Client: The target is the DUF4251 domain-containing protein from Flavihumibacter petaseus: MAALLLYLGSACGTPKEGSSEAAAANIVALVDSQTYQFTATQMNPQGGRSRILNTLYFVRVDKDKLSVDLPYVGRAYNASIGTSDSPLRFETNTFEQSVKEAKNGGREITIKPSGQNTDVRELFLTIFSNGAGTLNVTSNNRQSISFSGNVSSLPQKK

The starting minibinder is: EIEELMRRLRRLMQEIRESAEEDDRERIDQQMQFLENLFEEPEYEEFSEEQLEQILRNLFNQFEGFGLSEEQERELAYLFYELYRYAFAQ

Folding the sequences together gives this model.
């Protein structure tokens, strides 16, 4: 009997037992209050194979502060080198956010940063009620890239 | 043995895909392709037992987010458990 069986083989696994509706409400509350973190666990570049991410990569919304630290693989639209590996890493206090209800109690979130410290035009986050989600990053000068991951509360302050 | 597990997974994913919205269909296909690559091109051999468990758990949660019946959820959990056993019981 592997511990994995108890977790995966049960329709009533501990994370889902009796808490699915409460967990969904908690995730929605975090998003609606603009105090949430999306942690990327898988990178899905266009035209390439998906990759597991083993280090902390995130999009973090803390009211009026947006922090992004994500890897990138893909092509630059106007670069003489044909590809770009510079990470999607920036912070800004100037961004627009809109949130729409999605099916099954989820959320669709559009974030549009402004300013000169990033090539990113839009972060589109689809969050399921269980906290799992998908992020699509659209850039002015590079191919779009997507990530799979999970939404949680912000890390505690030091 | 692995071929039968993957065949059952593809069938289950097709059922889920048929009821999914168009936007979800691409994500389902992408995750299924990732899972196939993980086991058909033995990429799972690069991961520790703990890492593979976490990968499968994350995949399960993604598929669950698309909307699963109780029967589909049980079958997916069973198949993921069997994939885990295949990787580490050998």

Consultant: Every structure and outcome here comes from computation, not from an assay.

Client: Which way does affinity move with glutamate 53 to aspartate and leucine 56 to phenylalanine?

Consultant: Downward, in the prediction. In the binder's third helix, Glu53 rests against target Leu4 and Leu56 grazes target Leu8. Neither replacement keeps a steady contact, and the binder shifts. Shorter aspartate may lack reach, or phenylalanine may be too bulky.

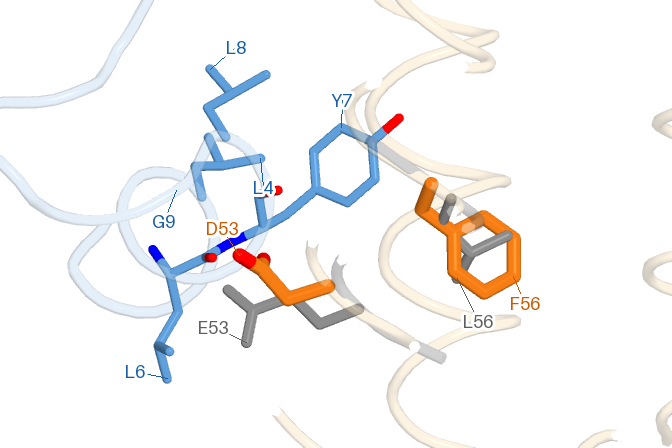
Glutamate 53 to aspartate and leucine 56 to phenylalanine near target Leu4 and Leu8, with old side chains gray, new ones orange and target residues blue. These views use one predicted model apiece and draw its polar contacts as dashes; the text follows the consensus of the predictions, so the two can differ.

Client: Say whether glutamine 31 to glycine with tyrosine 81 to tryptophan raises binding.

Consultant: It doesn't; predicted binding falls sharply. The binder's Gln31 brushes target Gln42, Asn44 and Ser148, while its Tyr81 lies against target Leu5. The variant has no reliable placement. Glycine may loosen the second helix, or tryptophan may crowd the fourth.

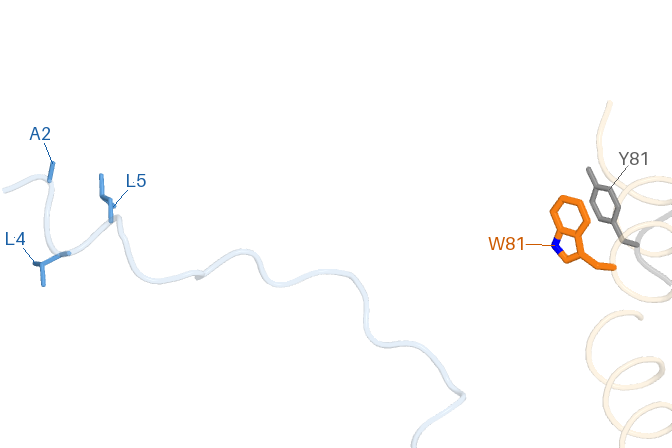
Tyrosine 81 to tryptophan near target Leu4 and Leu5.

Client: Could arginine 57 to glutamine give a tighter hold?

Consultant: No, the predicted hold stays similar. This third-helix position trades a faint touch on target Leu8 for one on Leu4, so its charge seems dispensable here.

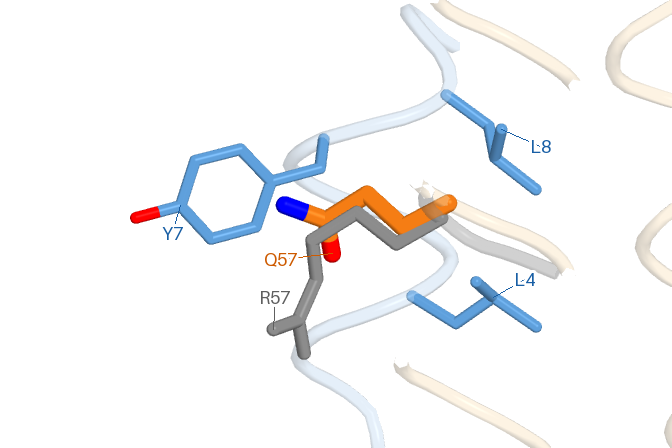
Arginine 57 to glutamine near target Leu4, Tyr7 and Leu8.

Client: Where does asparagine 58 to valine take affinity?

Consultant: Steeply downward, as modelled. The binder's Asn58 only skims target Thr41 and Asn150, yet with valine the binding arrangement becomes uncertain. A small polar side chain may suit those polar neighbours, and valine is poor in helices.

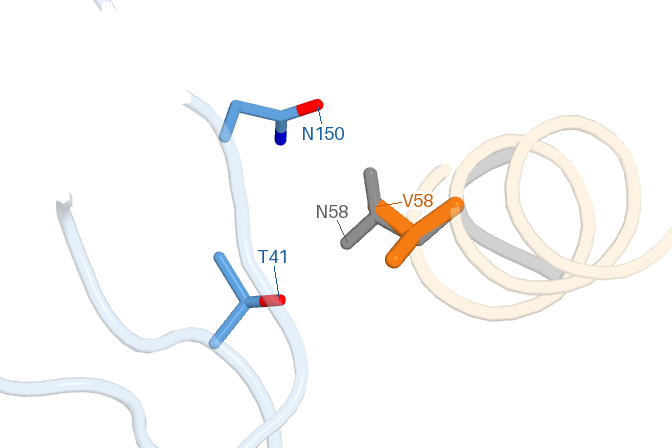
Asparagine 58 to valine near target Thr41 and Asn150.

Client: Does phenylalanine 80 to alanine raise binding?

Consultant: It doesn't; computed binding drops heavily. Phe80, in the binder's fourth helix, just reaches target Leu8, and alanine leaves no dependable pose. So light a contact hardly explains that; the ring may support the binder's own fold.

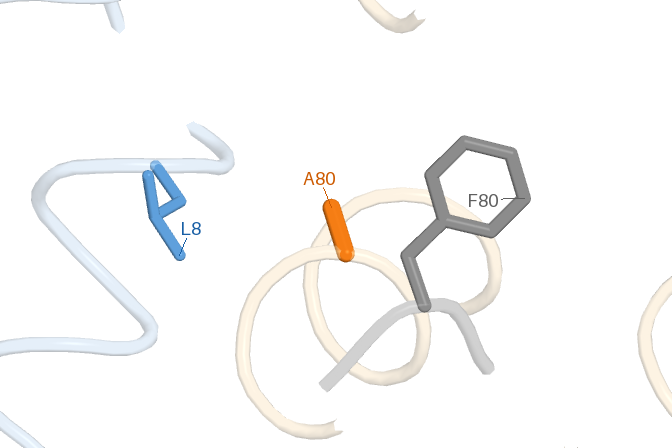
Phenylalanine 80 to alanine near target Leu8.

Client: Could arginine 27 to glutamate with glutamate 43 to aspartate tighten the hold?

Consultant: No, a much looser hold is predicted. The binder's Arg27 grazes target Thr126 and Thr134, and its loop residue Glu43 forms a salt bridge with target Arg49. The variant cannot be placed confidently. Either the charge reversal or the shortened acid could be responsible.

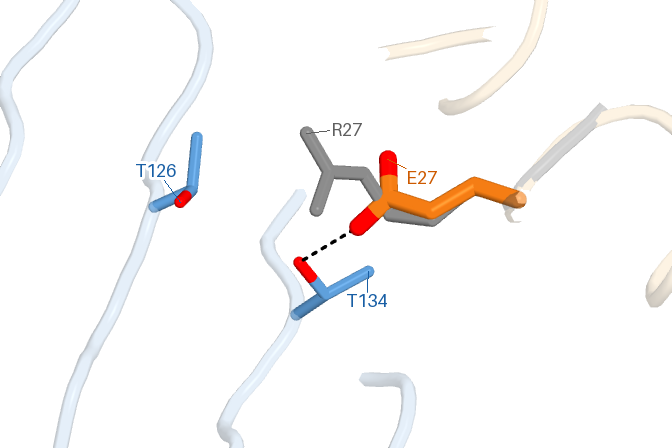
Arginine 27 to glutamate near target Thr126 and Thr134.

Client: Which way does affinity go with asparagine 58 to lysine and glycine 65 to phenylalanine?

Consultant: Far downward, in the prediction. Both third-helix positions grow, Asn58 beside target Thr41 and Asn150, and Gly65 beside target Phe128 and Asn130. No trustworthy pose results, perhaps for lack of room.

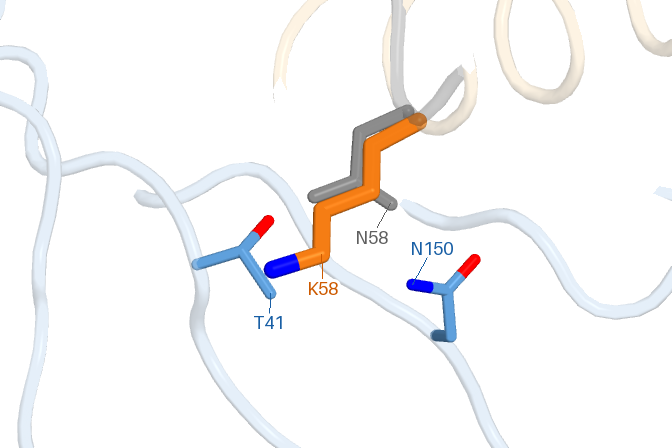
Asparagine 58 to lysine, overlaid on the parent's pose, near target Thr41 and Asn150.

Client: Say whether glutamine 62 to tyrosine with glycine 65 to asparagine raises binding.

Consultant: It doesn't; it lowers predicted binding. The binder's Gln62 hydrogen-bonds to the backbone of target Gly133 and Gly149, a fit tyrosine probably cannot copy. Asparagine also adds bulk near target Phe128, and the variant's placement is uncertain.

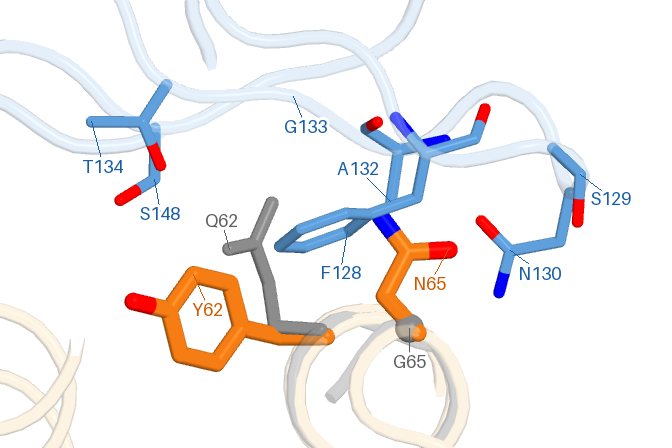
Glutamine 62 to tyrosine and glycine 65 to asparagine, overlaid on the parent's pose, near target Phe128, Asn130 and Gly133.

Client: Could phenylalanine 80 to isoleucine strengthen the hold?

Consultant: No, the modelled hold is looser. The touch on target Leu8 goes; the binder's Tyr81 gains target Leu4, but its Gln30 stops packing against target Asn44. Isoleucine costs less than alanine, suggesting that hydrophobic bulk partly substitutes for the ring.

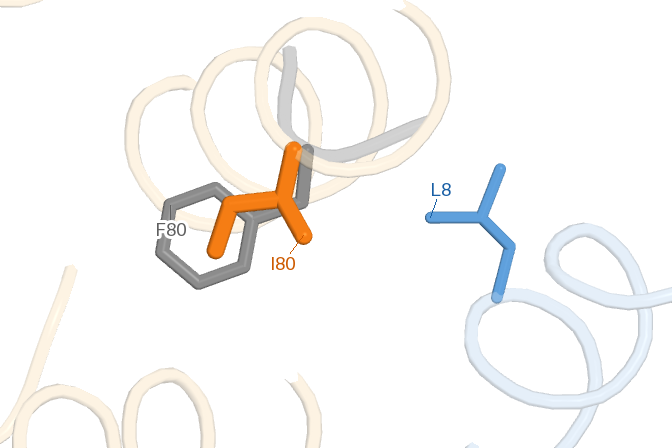
Phenylalanine 80 to isoleucine near target Leu8.

Client: How does affinity move with phenylalanine 47 to tyrosine?

Consultant: Strongly upward, in the prediction, so this becomes the parent sequence. Either ring sits against target Ile52 from a binder loop. Elsewhere, the binder's Gln31 gains a hydrogen bond to target Gln42, while its Gln30 loses packing on target Asn44. The hydroxyl shows no bond of its own to the target, so its benefit may be indirect.

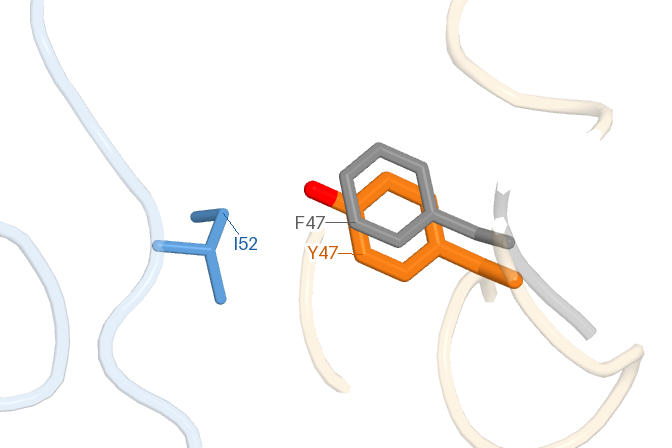
Phenylalanine 47 to tyrosine beside target Ile52.

Client: Do asparagine 37 to glutamate and phenylalanine 66 to methionine raise binding?

Consultant: They do, as computed, and both enter the parent sequence. Where the binder's Asn37 only brushed target Arg49, Glu37 packs against it and forms a salt bridge. Flexible Met66 keeps the old ring's contact with target Phe128, though the binder's Tyr81 leaves target Leu5. The charge pairing is a plausible cause, but this step doesn't isolate it.

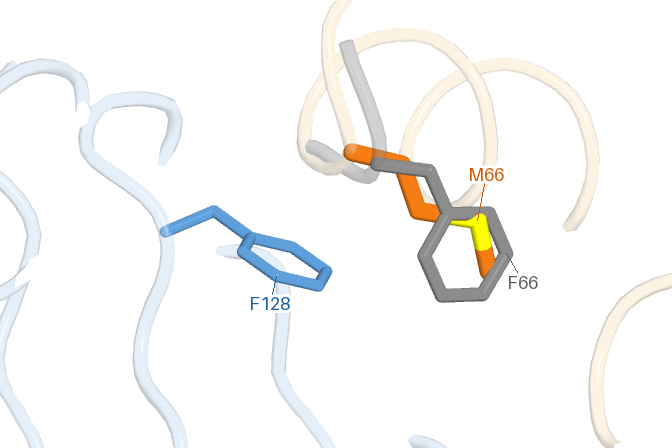
Phenylalanine 66 to methionine beside target Phe128.

Client: Could asparagine 58 to leucine, glutamate 64 to alanine and methionine 66 to glutamine tighten the hold?

Consultant: No, the expected hold is far looser, with no convincing pose. Alanine cannot make Glu64's hydrogen bond to target Asn130, glutamine is a polar partner for target Phe128, and leucine is greasy beside target Thr41 and Asn150. Any of these could hurt.

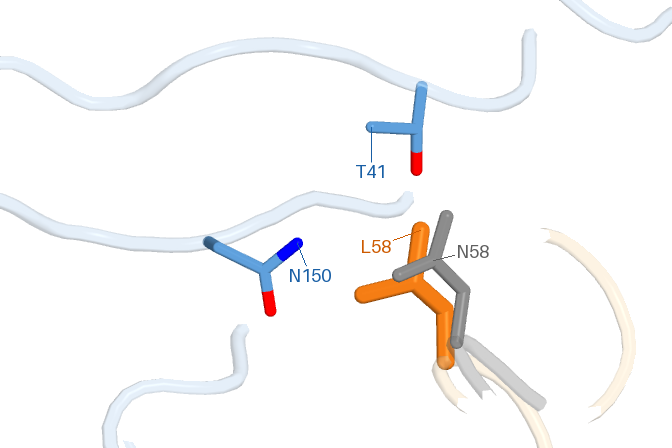
Asparagine 58 to leucine, overlaid on the parent's pose, near target Thr41 and Asn150.

Client: Where does affinity go with glutamine 31 to serine, tyrosine 78 to methionine and tyrosine 81 to aspartate?

Consultant: Sharply downward, as modelled, and the binder shifts. Its Gln31 hydrogen-bonds to target Gln42 and Ser148, which serine seems too short to reach. Neither tyrosine has a steady target contact, nor does Met78. The new Asp81 bonds to target Leu4's backbone and leans on Leu5, evidently without compensating.

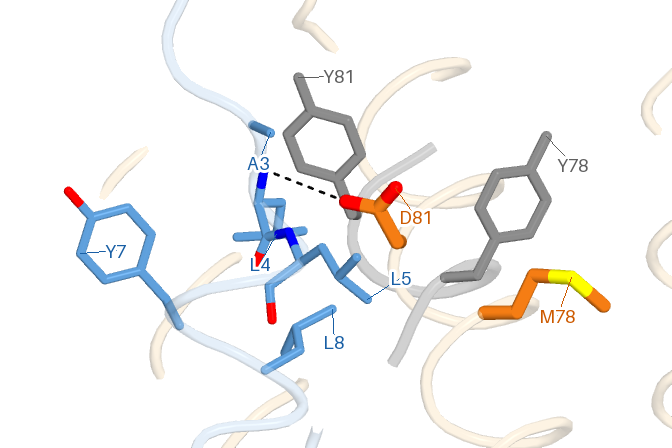
Tyrosine 81 to aspartate and tyrosine 78 to methionine near target Leu4, Leu5 and Leu8.

Client: Say whether aspartate 24 to asparagine, glutamine 30 to methionine and glutamine 33 to arginine raise binding.

Consultant: They do, in the prediction, and all three second-helix replacements join the parent sequence. Met30 packs against target Asn44, which glutamine only skimmed. Position 24 gives up a salt bridge with target Lys103 for a light touch on target Phe128, and position 33 still has no steady partner. The pose shifts, bringing the binder's Asp23 near the like-charged target Glu108. Better packing may outweigh those costs, though no single replacement can take credit.

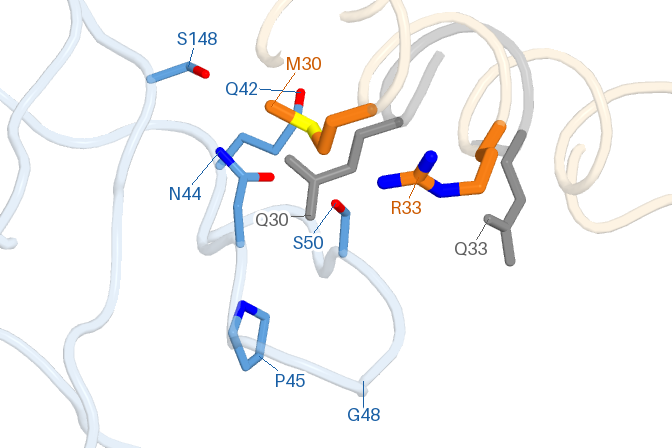
Glutamine 30 to methionine and glutamine 33 to arginine near target Gln42, Asn44 and Ser50.

Client: Could glutamate 53 to arginine, arginine 57 to glutamine and glutamate 73 to lysine give a tighter hold?

Consultant: No, the computed hold stays similar. Arg53 still packs against target Leu4, suggesting that length matters more than charge. Position 57 trades packing and a hydrogen bond with target Tyr7 for packing on Leu4, and position 73 stops grazing target Cys12. The binder's Glu64 also loses target Asn130, and its Tyr81 loses Leu4, at little net cost.

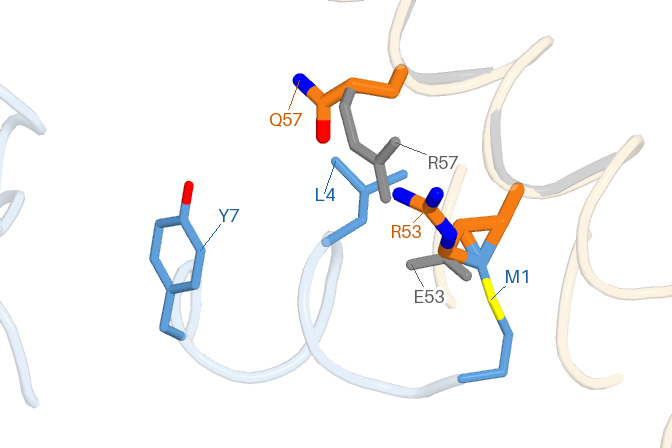
Arginine 57 to glutamine and glutamate 53 to arginine near target Leu4 and Tyr7.

Client: Which way does glutamine 62 to isoleucine move affinity?

Consultant: Far downward, in the prediction. Isoleucine's side chain cannot hydrogen-bond to the backbone of target Gly133 and Gly149, and merely brushes that patch. The binder shifts, with its Glu43 packing against target Arg49, its Met66 making a backbone hydrogen bond with target Asn104, and its Tyr81 leaving target Leu4. The glutamine's amide appears to be an anchor.

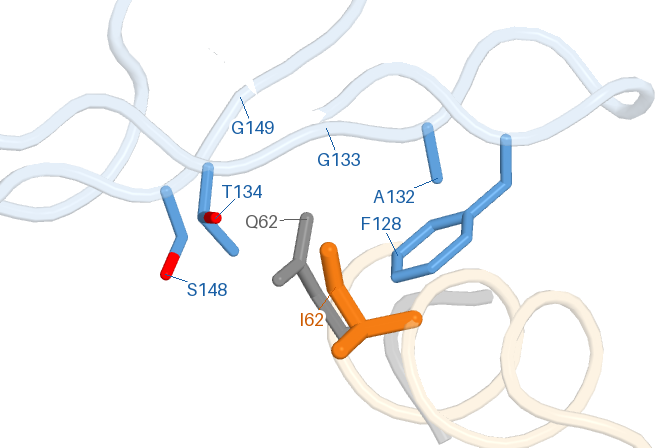
Glutamine 62 to isoleucine near target Phe128, Gly133 and Gly149.

Client: Do arginine 27 to isoleucine, glutamine 31 to glutamate and glutamate 73 to lysine raise binding?

Consultant: They don't; predicted binding falls greatly, and no pose is reliable. In the parent sequence, Arg27 packs against and hydrogen-bonds to target Thr126 and Thr134, and Gln31 bonds to target Gln42 and Ser148. Isoleucine lacks polar groups, and glutamate loses the amide's hydrogen donor. Lys73, near target Cys12, was tolerated in another combination, so those two are likelier causes.

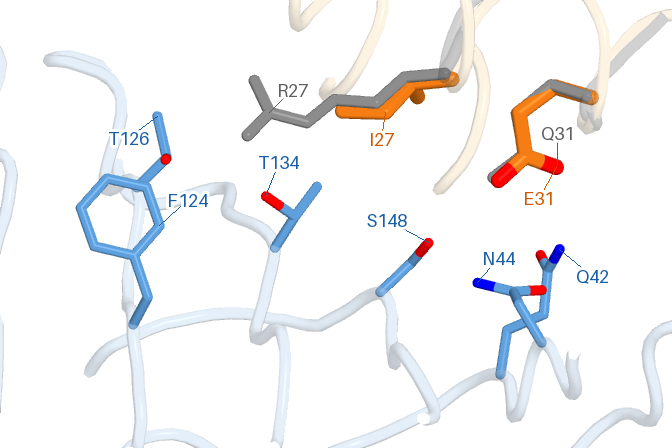
Arginine 27 to isoleucine and glutamine 31 to glutamate, overlaid on the parent's pose, near target Gln42, Thr126, Thr134 and Ser148.

Client: Which design comes out best?

Consultant: The one carrying Asn24, Met30, Arg33, Glu37, Tyr47 and Met66, predicted to bind far better than the start, with a confidently modelled interface: EIEELMRRLRRLMQEIRESAEEDNRERIDMQMRFLEELFEEPEYEEYSEEQLEQILRNLFNQFEGMGLSEEQERELAYLFYELYRYAFAQ

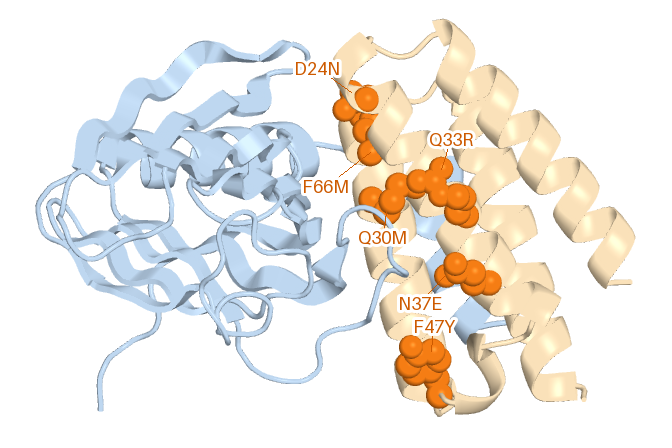
The final complex, with the target pale blue, the binder pale orange and side chains that differ from the start as orange spheres.

Client: What does this target want from a binder?

Consultant: The predictions favor hydrogen-bonding side chains against its strands: binder Gln62 for the target's Gly133 and Gly149 backbone, Gln31 for Gln42 and Ser148, and Arg27 for Thr126 and Thr134. They favor acids at binder positions 37, 41 and 43 around target Arg49, and at 21 beside target Lys103. For packing, they favor binder Tyr47, Phe34 and Ile55 against target Ile52, Met30 against target Asn44, and hydrophobic position 66 against target Phe128. Binder positions 53 and 57, facing the target's first helix, tolerate other long side chains.

They disfavor replacing binder Gln62 or Asn58 and shrinking Phe80. Enlarging Gly65 or altering Arg27 or Gln31 also looks risky, though those replacements appear only in combinations.